Substitutions in a nanobody against an Arabidopsis RNA cyclase-like protein

The target is the probable RNA 3'-terminal phosphate cyclase-like protein from Arabidopsis thaliana. The site is built mostly from loops and helices, with a hydrophobic patch bordered by glutamates and accessible backbone groups.

Target sequence: MVMMKKMKGSQSFRQRLLLSTLSSTPISIDEIRADETIPGLRPHEVNLLRLLEIVTDDAVVDINETGTRLKYKPGTIVGGKNLVHSCSLSRSIGYYLEPLLLLGLFGKKPLSIRLKGITNDPRDASVDTFRSTTLNIIKRFGVPAEDLELKIEARGVAPNGGGEVLLTVPNIKTLSAVHWVEEGMVKKIRGTTFSTRVTSDFEHSMRFAARGIFNNLLPDVHIFQDHRAGAQAGKSPGYGISLAAETTTGCFISADTTVSCERPDETGELDVEKKERSPAEDTGVEVASWLLQEIEKGGVVDSTHQGLLFLLCALSEQDVSKVRVGTLSPYAVETLRNIKEFLGVKFAIKPDPLTGTVILKCTGSGLINLSRKLS

Starting nanobody (VHH) sequence: EVQLVESGGGLVQPGRSLTLSCAASGFTFSSYAYGWYRQAPGKQRELVAAISGGSTLYADSVKGRFTISRDNAKNSIYLQMNSLRPEDTALYYCARGRKRFVTEFDYWGQGTQVTVSS

In silico complex, binder last:
């Protein structure tokens, strides 16, 4: 007589598993891409289930022959040291980092896990964004800063990856509620370029193009190079740039992208046509412009971090959290729906037409890590 | 027609106070960020203080001594300058900029001179 929450479709797969596990709510998901040419779960979705089996005890995963139906009975979050997981190459490590950061906080033991795969890909937040922005958002909710860390051991891009990160997450008892409505003003911009199996000149081009945009806005701009060689360069050529703005009130706003390079031809040099328009220069301008758009939207987080912000608020102690964000993204709206479905937490939403931002308030669910052990 | 008009400058002894005012007209006051900049002889213009919504920013050299404020009803921005030092001597400008950025300006006032000497 186990009451399973019944759901349909492929949407919100990552969040459904995350919330199922955190709330100890068994779920049954039917009609997963049932009407598509290739039905059922995707490789990265199956891989996420395997990751959950590594970081929890006694999880039960039942998938039908076509992958169109999943029954998931969550296990107990354990965490642990010396864990290793090879992420599917159909998505980046960032796909797995997002749920893993929250699960690790509520484990029996602190989490130390090595993740192998793609570190940088435009479909997911990069490991640089996780390190520069995502971790800082989490720390705002009372998580010990020194124990929450992401180390980039090797970089890897599509298609063949070869990157590696080490994630450490402390286990905590509770998350603190927050009053976080002050956006502040941008006081500095920091960034990282990387290059793997291509000339580091791409990094110079991206850096200079991005600085050209920011030089007219503020003086404190530093973009660091992270050229990787040998084993640390992964298995595919690529380059990218990650940017983060820090405000006077401690907000971080970020944008990033990655280019998976075509193989250079046998001449091995810039084509005459490429000299007219550098892909790396365009990439630098694009990410810098994207960062400015996110800053202009307002709020204490960028649009891609709205979902995480709301999850943290909803998981926090039974006290009021109040946060300011820019225009809600579709993902953020879906996140609010899933939070209500699994945690019973409702957000009061109040638009602020004078600033073009939105204030959200909730009373946290009061999730307590009763099995917590300090080691 | 966009206008920013500064006032309140003058000659003052070290350790005394002044209040600078900036009257804005010709646009929707609440839609922008504002800054006070200063330019000393032979130096480049530098940000002194900025305000956007309820958020403020100060140069390190003036923290604790200067306060920027705004009055939306009067379309005005103020800079309260306390404990003035000779190195605060400069031409002070009011500027309008993009929200959350006050170092990119599209309109300047004419400036008001502040001279701190005994």
């Amino acid at each position: 007589m186990v009451m399973m929450k019944k759901m349909k479709g492929s949407q919100s797969f990552r969040q459904r598993l995350l919330l199922s596990t955190l709330s100890s709510t068994p779920i049954s998901i039917d009609e997963i891409r049932a009407d598509e040419t290739i039905p059922g779960l995707r490789p990265h979705e199956v891989n996420l289930l395997r990751l959950l089996e590594i970081v929890t005890d006694d999880a039960v995963v039942d998938i039908n022959e076509t992958g169109t139906r999943l029954k998931y009975k969550p296990g107990t979050i354990v965490g642990g040291k010396n864990l290793v997981h090879s992420c599917s190459l159909s998505r980046s490590i960032g796909y797995y980092l997002e749920p893993l950061l929250l699960l690790g906080l509520f484990g029996k033991k602190p989490l130390s896990i090595r993740l192998k795969g793609i570190t940088n890909d435009p479909r997911d937040a990069s490991v640089d964004t996780f390190r520069s922005t995502t971790l800082n958002i989490i720390k705002r909710f009372g998580v010990p800063a020194e124990d929450l860390e992401l180390k980039i051991e090797a970089r890897g891009v599509a298609p063949n990856g070869g990157g590696e990160v080490l994630l450490t997450v402390p286990n905590i008892k509770t998350l603190s509620a927050v009053h976080w409505v002050e956006e502040g003003m941008v006081k500095k911009i920091r960034g990282t370029t990387f290059s793997t199996r291509v000339t580091s000149d791409f990094e110079h081009s991206m850096r200079f193009a991005a600085r050209g945009i920011f030089n007219n806005l503020l003086p404190d701009v530093h973009i660091f190079q992270d050229h990787r060689a040998g084993a640390q360069a992964g298995k595919s050529p690529g380059y990218g740039i990650s940017l983060a703005a820090e405000t006077t009130t401690g907000c971080f706003i970020s944008a990033d992208t990655t280019v998976s390079c075509e193989r250079p031809d046998e001449t091995g040099e810039l084509d005459v046509e490429k000299k007219e328009r550098s892909p790396a220069e365009d990439t630098g301008v694009e990410v810098a412009s994207w960062l400015l758009q996110e800053i202009e939207k307002g709020g204490v987080v960028d649009s891609t971090h709205q979902g995480l912000l709301f999850l943290l608020c909803a998981l926090s102690e039974q006290d009021v959290s109040k946060v300011r964000v820019g225009t809600l993204s579709p993902y953020a709206v879906e996140t609010l729906r899933n939070i209500k479905e699994f945690l019973g937490v409702k957000f009061a939403i109040k638009p602020d037409p004078l600033t073009g931002t939105v204030i959200l308030k909730c009373t946290g669910s009061g999730l307590i890590n009763l099995s917590r052990k300090l080691s | 027609e966009v206008q920013l008009v500064e006032s309140g400058g003058g000659l003052v002894q070290p350790g005394r106070s002044l209040t600078l005012s900036c009257a804005a007209s010709g646009f929707t006051f609440s839609s922008y960020a504002y800054g006070w900049y200063r330019q000393a002889p032979g130096k480049q213009r530098e940000l002194v203080a900025a305000i956007s919504g309820g958020s403020t920013l100060y140069a390190d050299s003036v923290k604790g001594r200067f306060t920027i404020s705004r009055d939306n009803a009067k379309n005005s921005i103020y800079l309260q300058m306390n404990s003035l030092r000779p190195e605060d001597t400069a031409l002070y400008y009011c500027a309008r900029g993009r929200k959350r950025f006050v170092t990119e300006f599209d309109y300047w006032g004419q400036g008001t001179q502040v001279t701190v000497s005994s």

All structures here are computed, and each outcome comes from comparing predicted interfaces, not from measurement. Numbering is sequential along each chain, with no antibody scheme: residues mentioned up to 118 are the binder's, and higher numbers are the target's.

At the start, CDR3 makes most of the contact. Binder Phe101 sits among target Val186, Leu217, Leu218, Leu292 and Ile295, and the backbone of Arg100 hydrogen-bonds to that of Val186. CDR2 lies over target Gly184 and Met185. Each variant is made from the best design so far, which I call the incumbent.

1. The substitution is Arg100Tyr, in CDR3. The arginine lies against target Glu183 and Ile295 and hydrogen-bonds to the backbone of Glu183, Gly184, Ile295 and Gly299. I'd call Arg100Tyr a predicted winner for binding the target, and it is carried forward. Tyrosine keeps the backbone pairing with Val186, hydrogen-bonds to Glu183, and rests against Glu183, Ile295, Glu296 and Gly298. Neighboring Lys99 gains a hydrogen bond to the backbone of Thr355. A flat ring with a polar tip probably fits this surface better than a flexible arginine, even with acidic residues nearby.

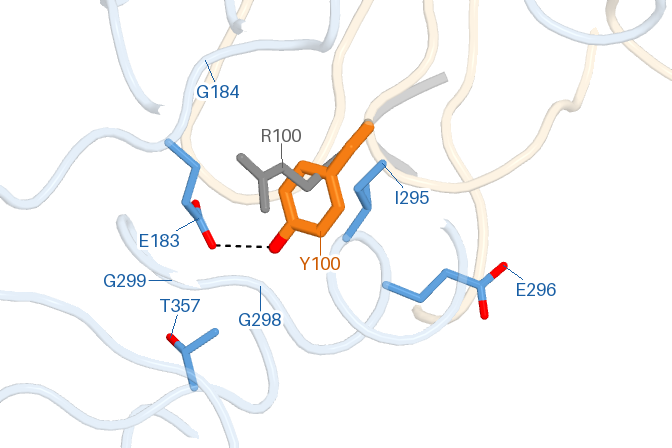
Arg100Tyr, with the old side chain in gray, the new one in orange, and target residues including Glu183, Ile295, Glu296 and Gly298 in blue. Here and below, any dashes link polar atoms that lie close in one sampled model; some don't hold up in repeat predictions, and the text doesn't count them.

2. This variant combines Ser55Ala and Leu57Ile in CDR2 with Glu104Tyr in CDR3. Ser55 hydrogen-bonds to the backbone of target Gly184, Leu57 grazes Met185, and Glu104 meets Asn216 and Leu217. The predicted effect of this trio on binding the target: essentially none, so the incumbent stays. Ala55 and Ile57 both contact Met185, and Tyr104 adds Leu218, but the serine's hydrogen bond is gone. Elsewhere, binder Asn72 bonds to the backbone of Leu354, while Ala50 leaves Met185. Gains and losses may be cancelling.

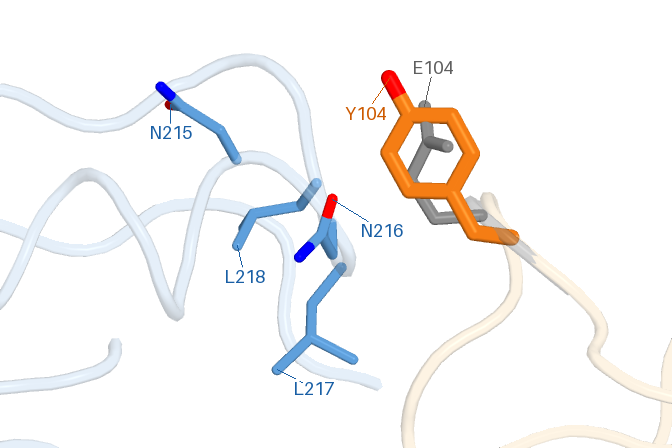
Glu104Tyr beside target Asn215, Asn216, Leu217 and Leu218.

3. Phe101Tyr and Val102Trp change adjacent CDR3 residues. Phe101 is surrounded by target Val186, Leu217, Leu292 and Ile295, and Val102 leans on Met185. If this pair is tested, it is expected to come out far behind the incumbent, and it is dropped. The model cannot place the binder reliably, so there are no new contacts to read. A hydroxyl among hydrocarbon side chains could be costly, and tryptophan may be too bulky for the valine's space. Either or both could be responsible.

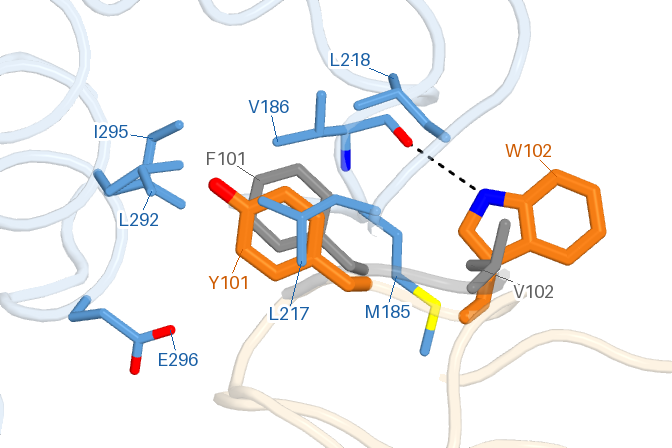
Phe101Tyr and Val102Trp with target Met185, Val186, Leu217, Leu218, Leu292 and Ile295.

4. Gly35Ala in CDR1 is paired with Glu104Tyr. Gly35 has no consistent contact with the target, while Glu104 touches Asn216 and Leu217. My guess, from the prediction, is that the pair strengthens binding, and both substitutions enter the incumbent. Tyr104 now spans Asn216, Leu217, Leu218 and Pro219. Binder Thr103 trades its hydrogen bond to the Leu217 backbone for contact with Leu218, and Ala35 stays off the interface. An aromatic ring plausibly suits this leucine and proline stretch better than a carboxylate, though the variant doesn't separate the two changes.

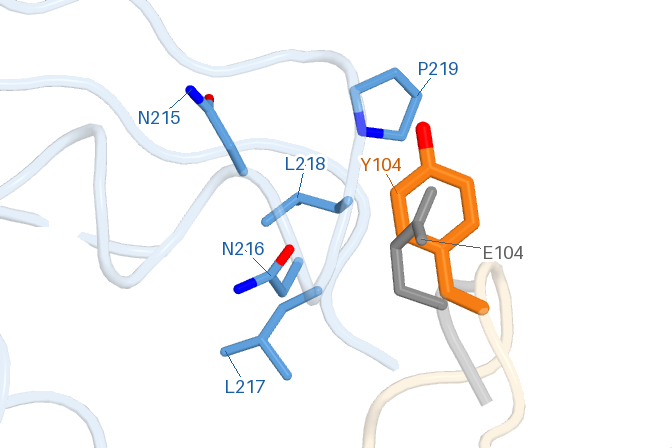
Glu104Tyr along the target segment from Asn215 to Pro219.

5. Ala35Gly restores the glycine, and Ser52Thr adds a methyl group in CDR2. Ala35 is off the interface, and Ser52 only brushes target Met185. Per the model, binding moves neither up nor down appreciably, and the incumbent is retained. Thr52 makes fuller contact with Met185, and binder Ser30 gains a hydrogen bond to the backbone of Leu354. The tie suggests that Ala35 is dispensable, unless the threonine compensates for its loss.

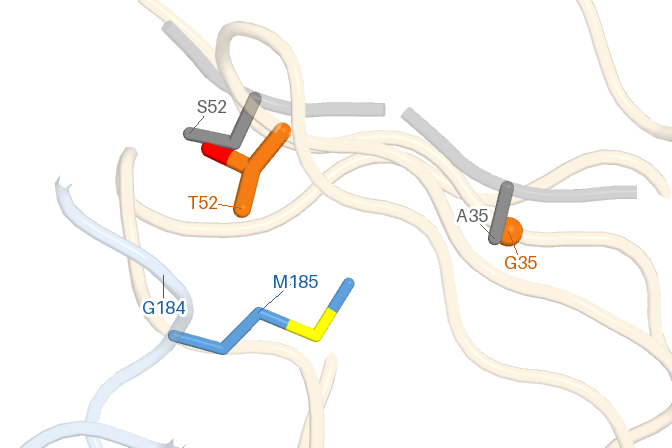
Ser52Thr and Ala35Gly, with target Gly184 and Met185.

6. Here Ala35Gly comes with Ser52Ala and Leu57Ile. Ala35 has no target partner, Ser52 skims Met185, and Leu57 rests on that methionine. I'd call this set a predicted loser by a wide margin, and it is discarded. Ala52 and Ile57 both contact Met185, so the contacts don't explain the drop. Gly35 and Ile57 have each appeared in a neutral variant, which makes me suspect the loss of the hydroxyl at position 52, or else the combination.

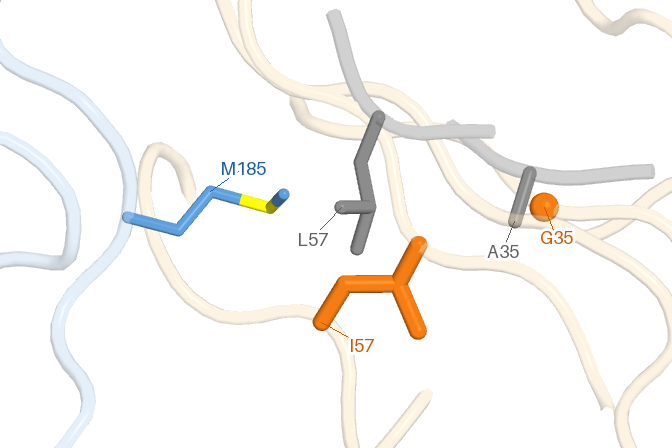
Leu57Ile and Ala35Gly, with target Met185.

7. This variant joins Ala35Gly, away from the interface, to Gly54Asp in CDR2. Gly54 makes glancing contact with target Glu183 and Thr355. The computed verdict on this pair against the target: unfavorable, so neither is kept. Asp54 only just reaches Arg324. Binder Ser30 and Thr103 gain hydrogen bonds to target backbone and Ser52 settles against Met185, while Thr103 loses Leu218. A carboxylate near Glu183 may be repelled, or the turn may need glycine's flexibility.

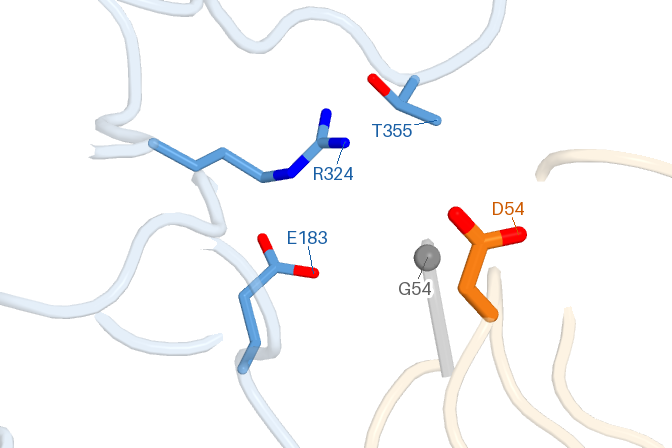
Gly54Asp with target Glu183, Arg324 and Thr355.

8. Ser52Phe, Phe101Val, Val102Trp and Tyr104Phe arrive together. Ser52 and Val102 border target Met185, Phe101 occupies the hydrophobic patch, and Tyr104 covers Asn216 through Pro219. If this variant is tested, the prediction puts it far behind the incumbent, which stays. No dependable bound arrangement emerges. Valine probably underfills the phenylalanine's space, and large rings may crowd Met185. Val102Trp is shared with variant 3, but both variants also replace Phe101, so the blame can't be assigned.

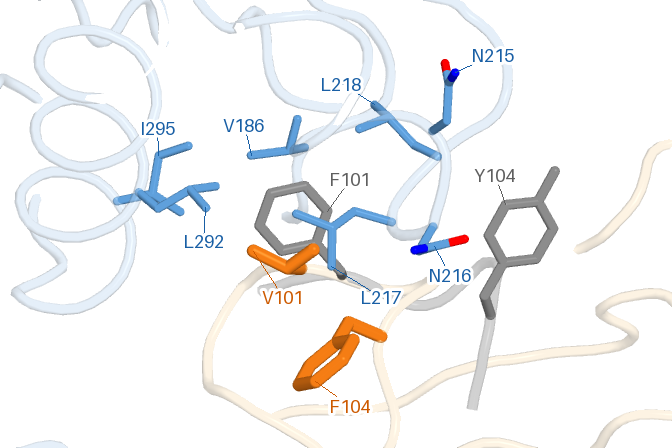
Phe101Val and Tyr104Phe with target Val186, Asn215 to Leu218, Leu292 and Ile295.

9. The substitutions are Ala35Gly, Leu57Val and, in CDR3, Phe105Met and Tyr107Val. Of the old residues, only Leu57 steadily touches the target, at Met185. Going by the model, my guess is that this set strengthens binding, and it becomes the incumbent. Val57 keeps the Met185 contact, Ser52 joins it there, and Ser55 gains hydrogen bonds to the side chain and backbone of Glu183. Lys99 loses its bond to Thr355, and Thr103 its contact with Leu218. The smaller valine may let CDR2 sit closer, although the other substitutions could equally be reshaping the loops.

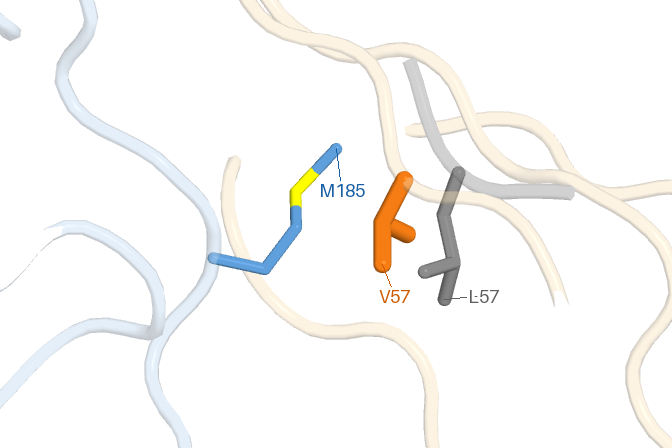
Leu57Val next to target Met185.

10. Ser30Asn, Val57Ile and Thr103Asn put one substitution in each CDR. Ser30 has no stable contact, Val57 touches target Met185, and Thr103 meets Pro219 while hydrogen-bonding to the Leu217 backbone. Per the model, binding stays about level with the incumbent, and the set is not adopted. Asn30 grazes Leu354, Ile57 remains on Met185, and Asn103 contacts Leu218 and Pro219 without the threonine's hydrogen bond. Ser55 loses its bond to the Glu183 side chain, amid other small shifts. Position 103 seems to have some latitude.

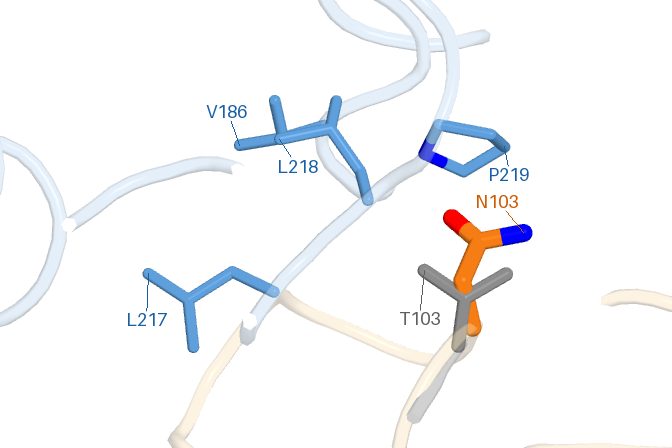
Thr103Asn with target Val186, Leu217, Leu218 and Pro219.

11. Arg96Lys changes a residue at the base of CDR3 that has no regular target contact. I'd call it neutral for predicted binding, and Arg96 stays. Lysine doesn't engage the target either. Binder Lys99 swaps contact with Glu296 for a hydrogen bond to the Thr355 backbone, and Asn72 loses its bond to Leu354. Keeping the positive charge probably makes this an easy exchange.

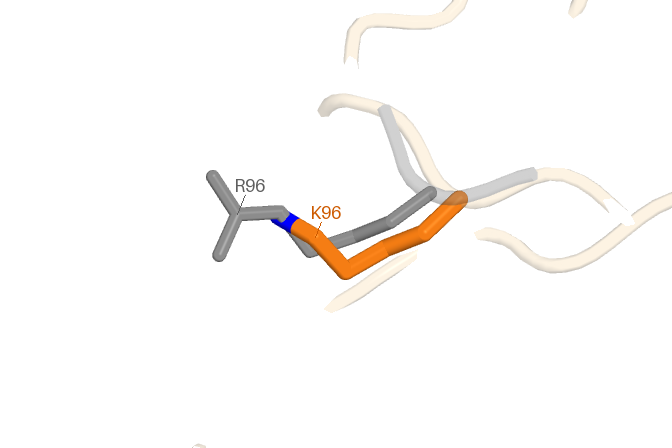
Arg96Lys, with no target residue close enough to be drawn.

12. Tyr34Met replaces a CDR1 aromatic that makes no lasting contact with the target. If it is tested, it is expected to come out behind the incumbent, so it is set aside. Met34 is also off the interface, and Val57 gains contact with Thr248. Lys99 and Asn72 shift just as they do in the neutral variant 11, so those shifts are a poor explanation. An indirect effect on loop support seems more likely.

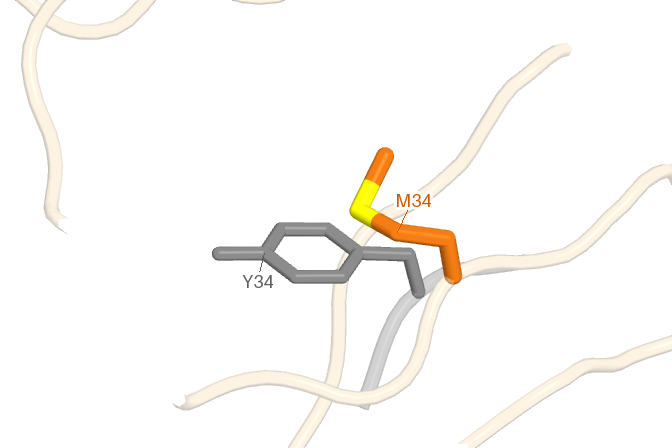
Tyr34Met, with no target residue within drawing range.

13. Ser52Thr and Val57Ile each add a carbon to a side chain already touching target Met185. My guess, based on the prediction, is that the pair weakens binding, and the incumbent stands. Both new residues still contact Met185, now joined by Ala50, but Ser55 loses its hydrogen bonds to Glu183. Each substitution has appeared in a neutral variant, so it may be their combined bulk that displaces CDR2.

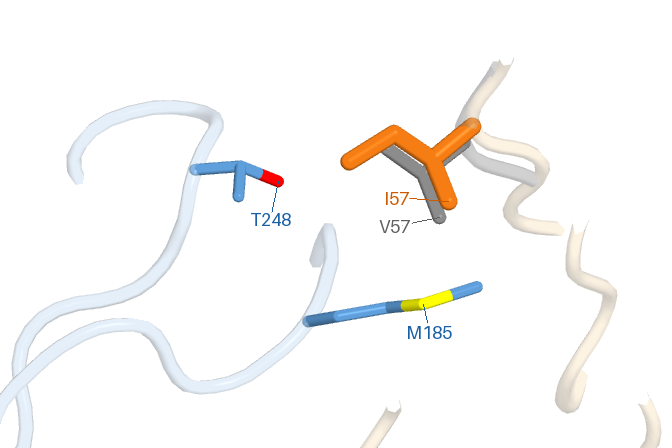
Val57Ile with target Met185 and Thr248.

14. Tyr34Leu puts a branched aliphatic residue in place of the tyrosine, which has no steady target partner. The predicted effect on binding the target: favorable, and the substitution is kept. Leu34 doesn't engage the target, and no change in contacts accounts for the gain. Since methionine here does worse, removing the ring can't be the whole reason. Leucine's shape may support the binding loops better.

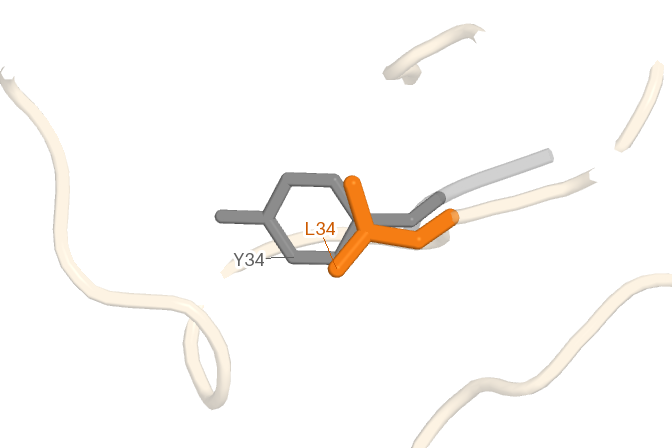
Tyr34Leu, with no target residue near enough to show.

The best design overall is variant 14, carrying Tyr34Leu, Leu57Val, Arg100Tyr, Glu104Tyr, Phe105Met and Tyr107Val. It is predicted to bind far better than the start, with a confidently modelled interface.

Final sequence: EVQLVESGGGLVQPGRSLTLSCAASGFTFSSYALGWYRQAPGKQRELVAAISGGSTVYADSVKGRFTISRDNAKNSIYLQMNSLRPEDTALYYCARGRKYFVTYMDVWGQGTQVTVSS

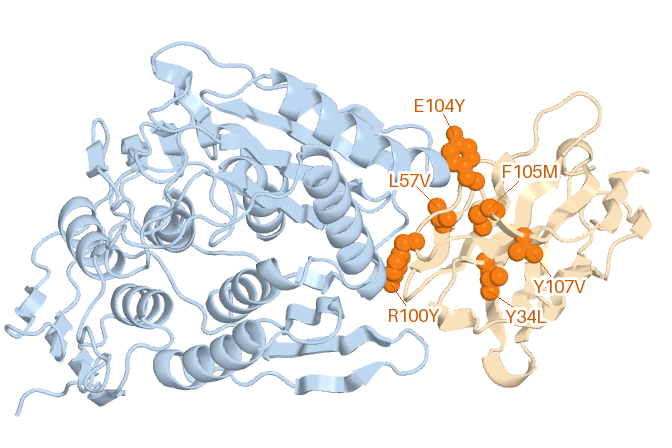
The whole final complex, with the target in pale blue, the binder in pale orange, and side chains that differ from the start as orange spheres.

For this target, the predictions favor an aromatic CDR3. Tyr100, whose benefit is seen in isolation, hydrogen-bonds to Glu183 and lies over Ile295 and Glu296. Phe101 fills the hydrophobic patch, with Arg98 alongside on Leu217 and Leu292. Tyr104, only ever introduced with other changes, covers Asn215 through Pro219.

Around target Glu183 to Met185, the predictions favor small binder residues: Ser52, Val57 and Val102 against the methionine, and Gly54 and Ser55 hydrogen-bonding to the glutamate. Away from the interface, position 34 does better with leucine than with tyrosine, and worse with methionine. The changes to avoid, all judged from combinations, are replacing Phe101 while putting tryptophan at 102, aspartate at 54, and isoleucine at 57 together with alanine or threonine at 52.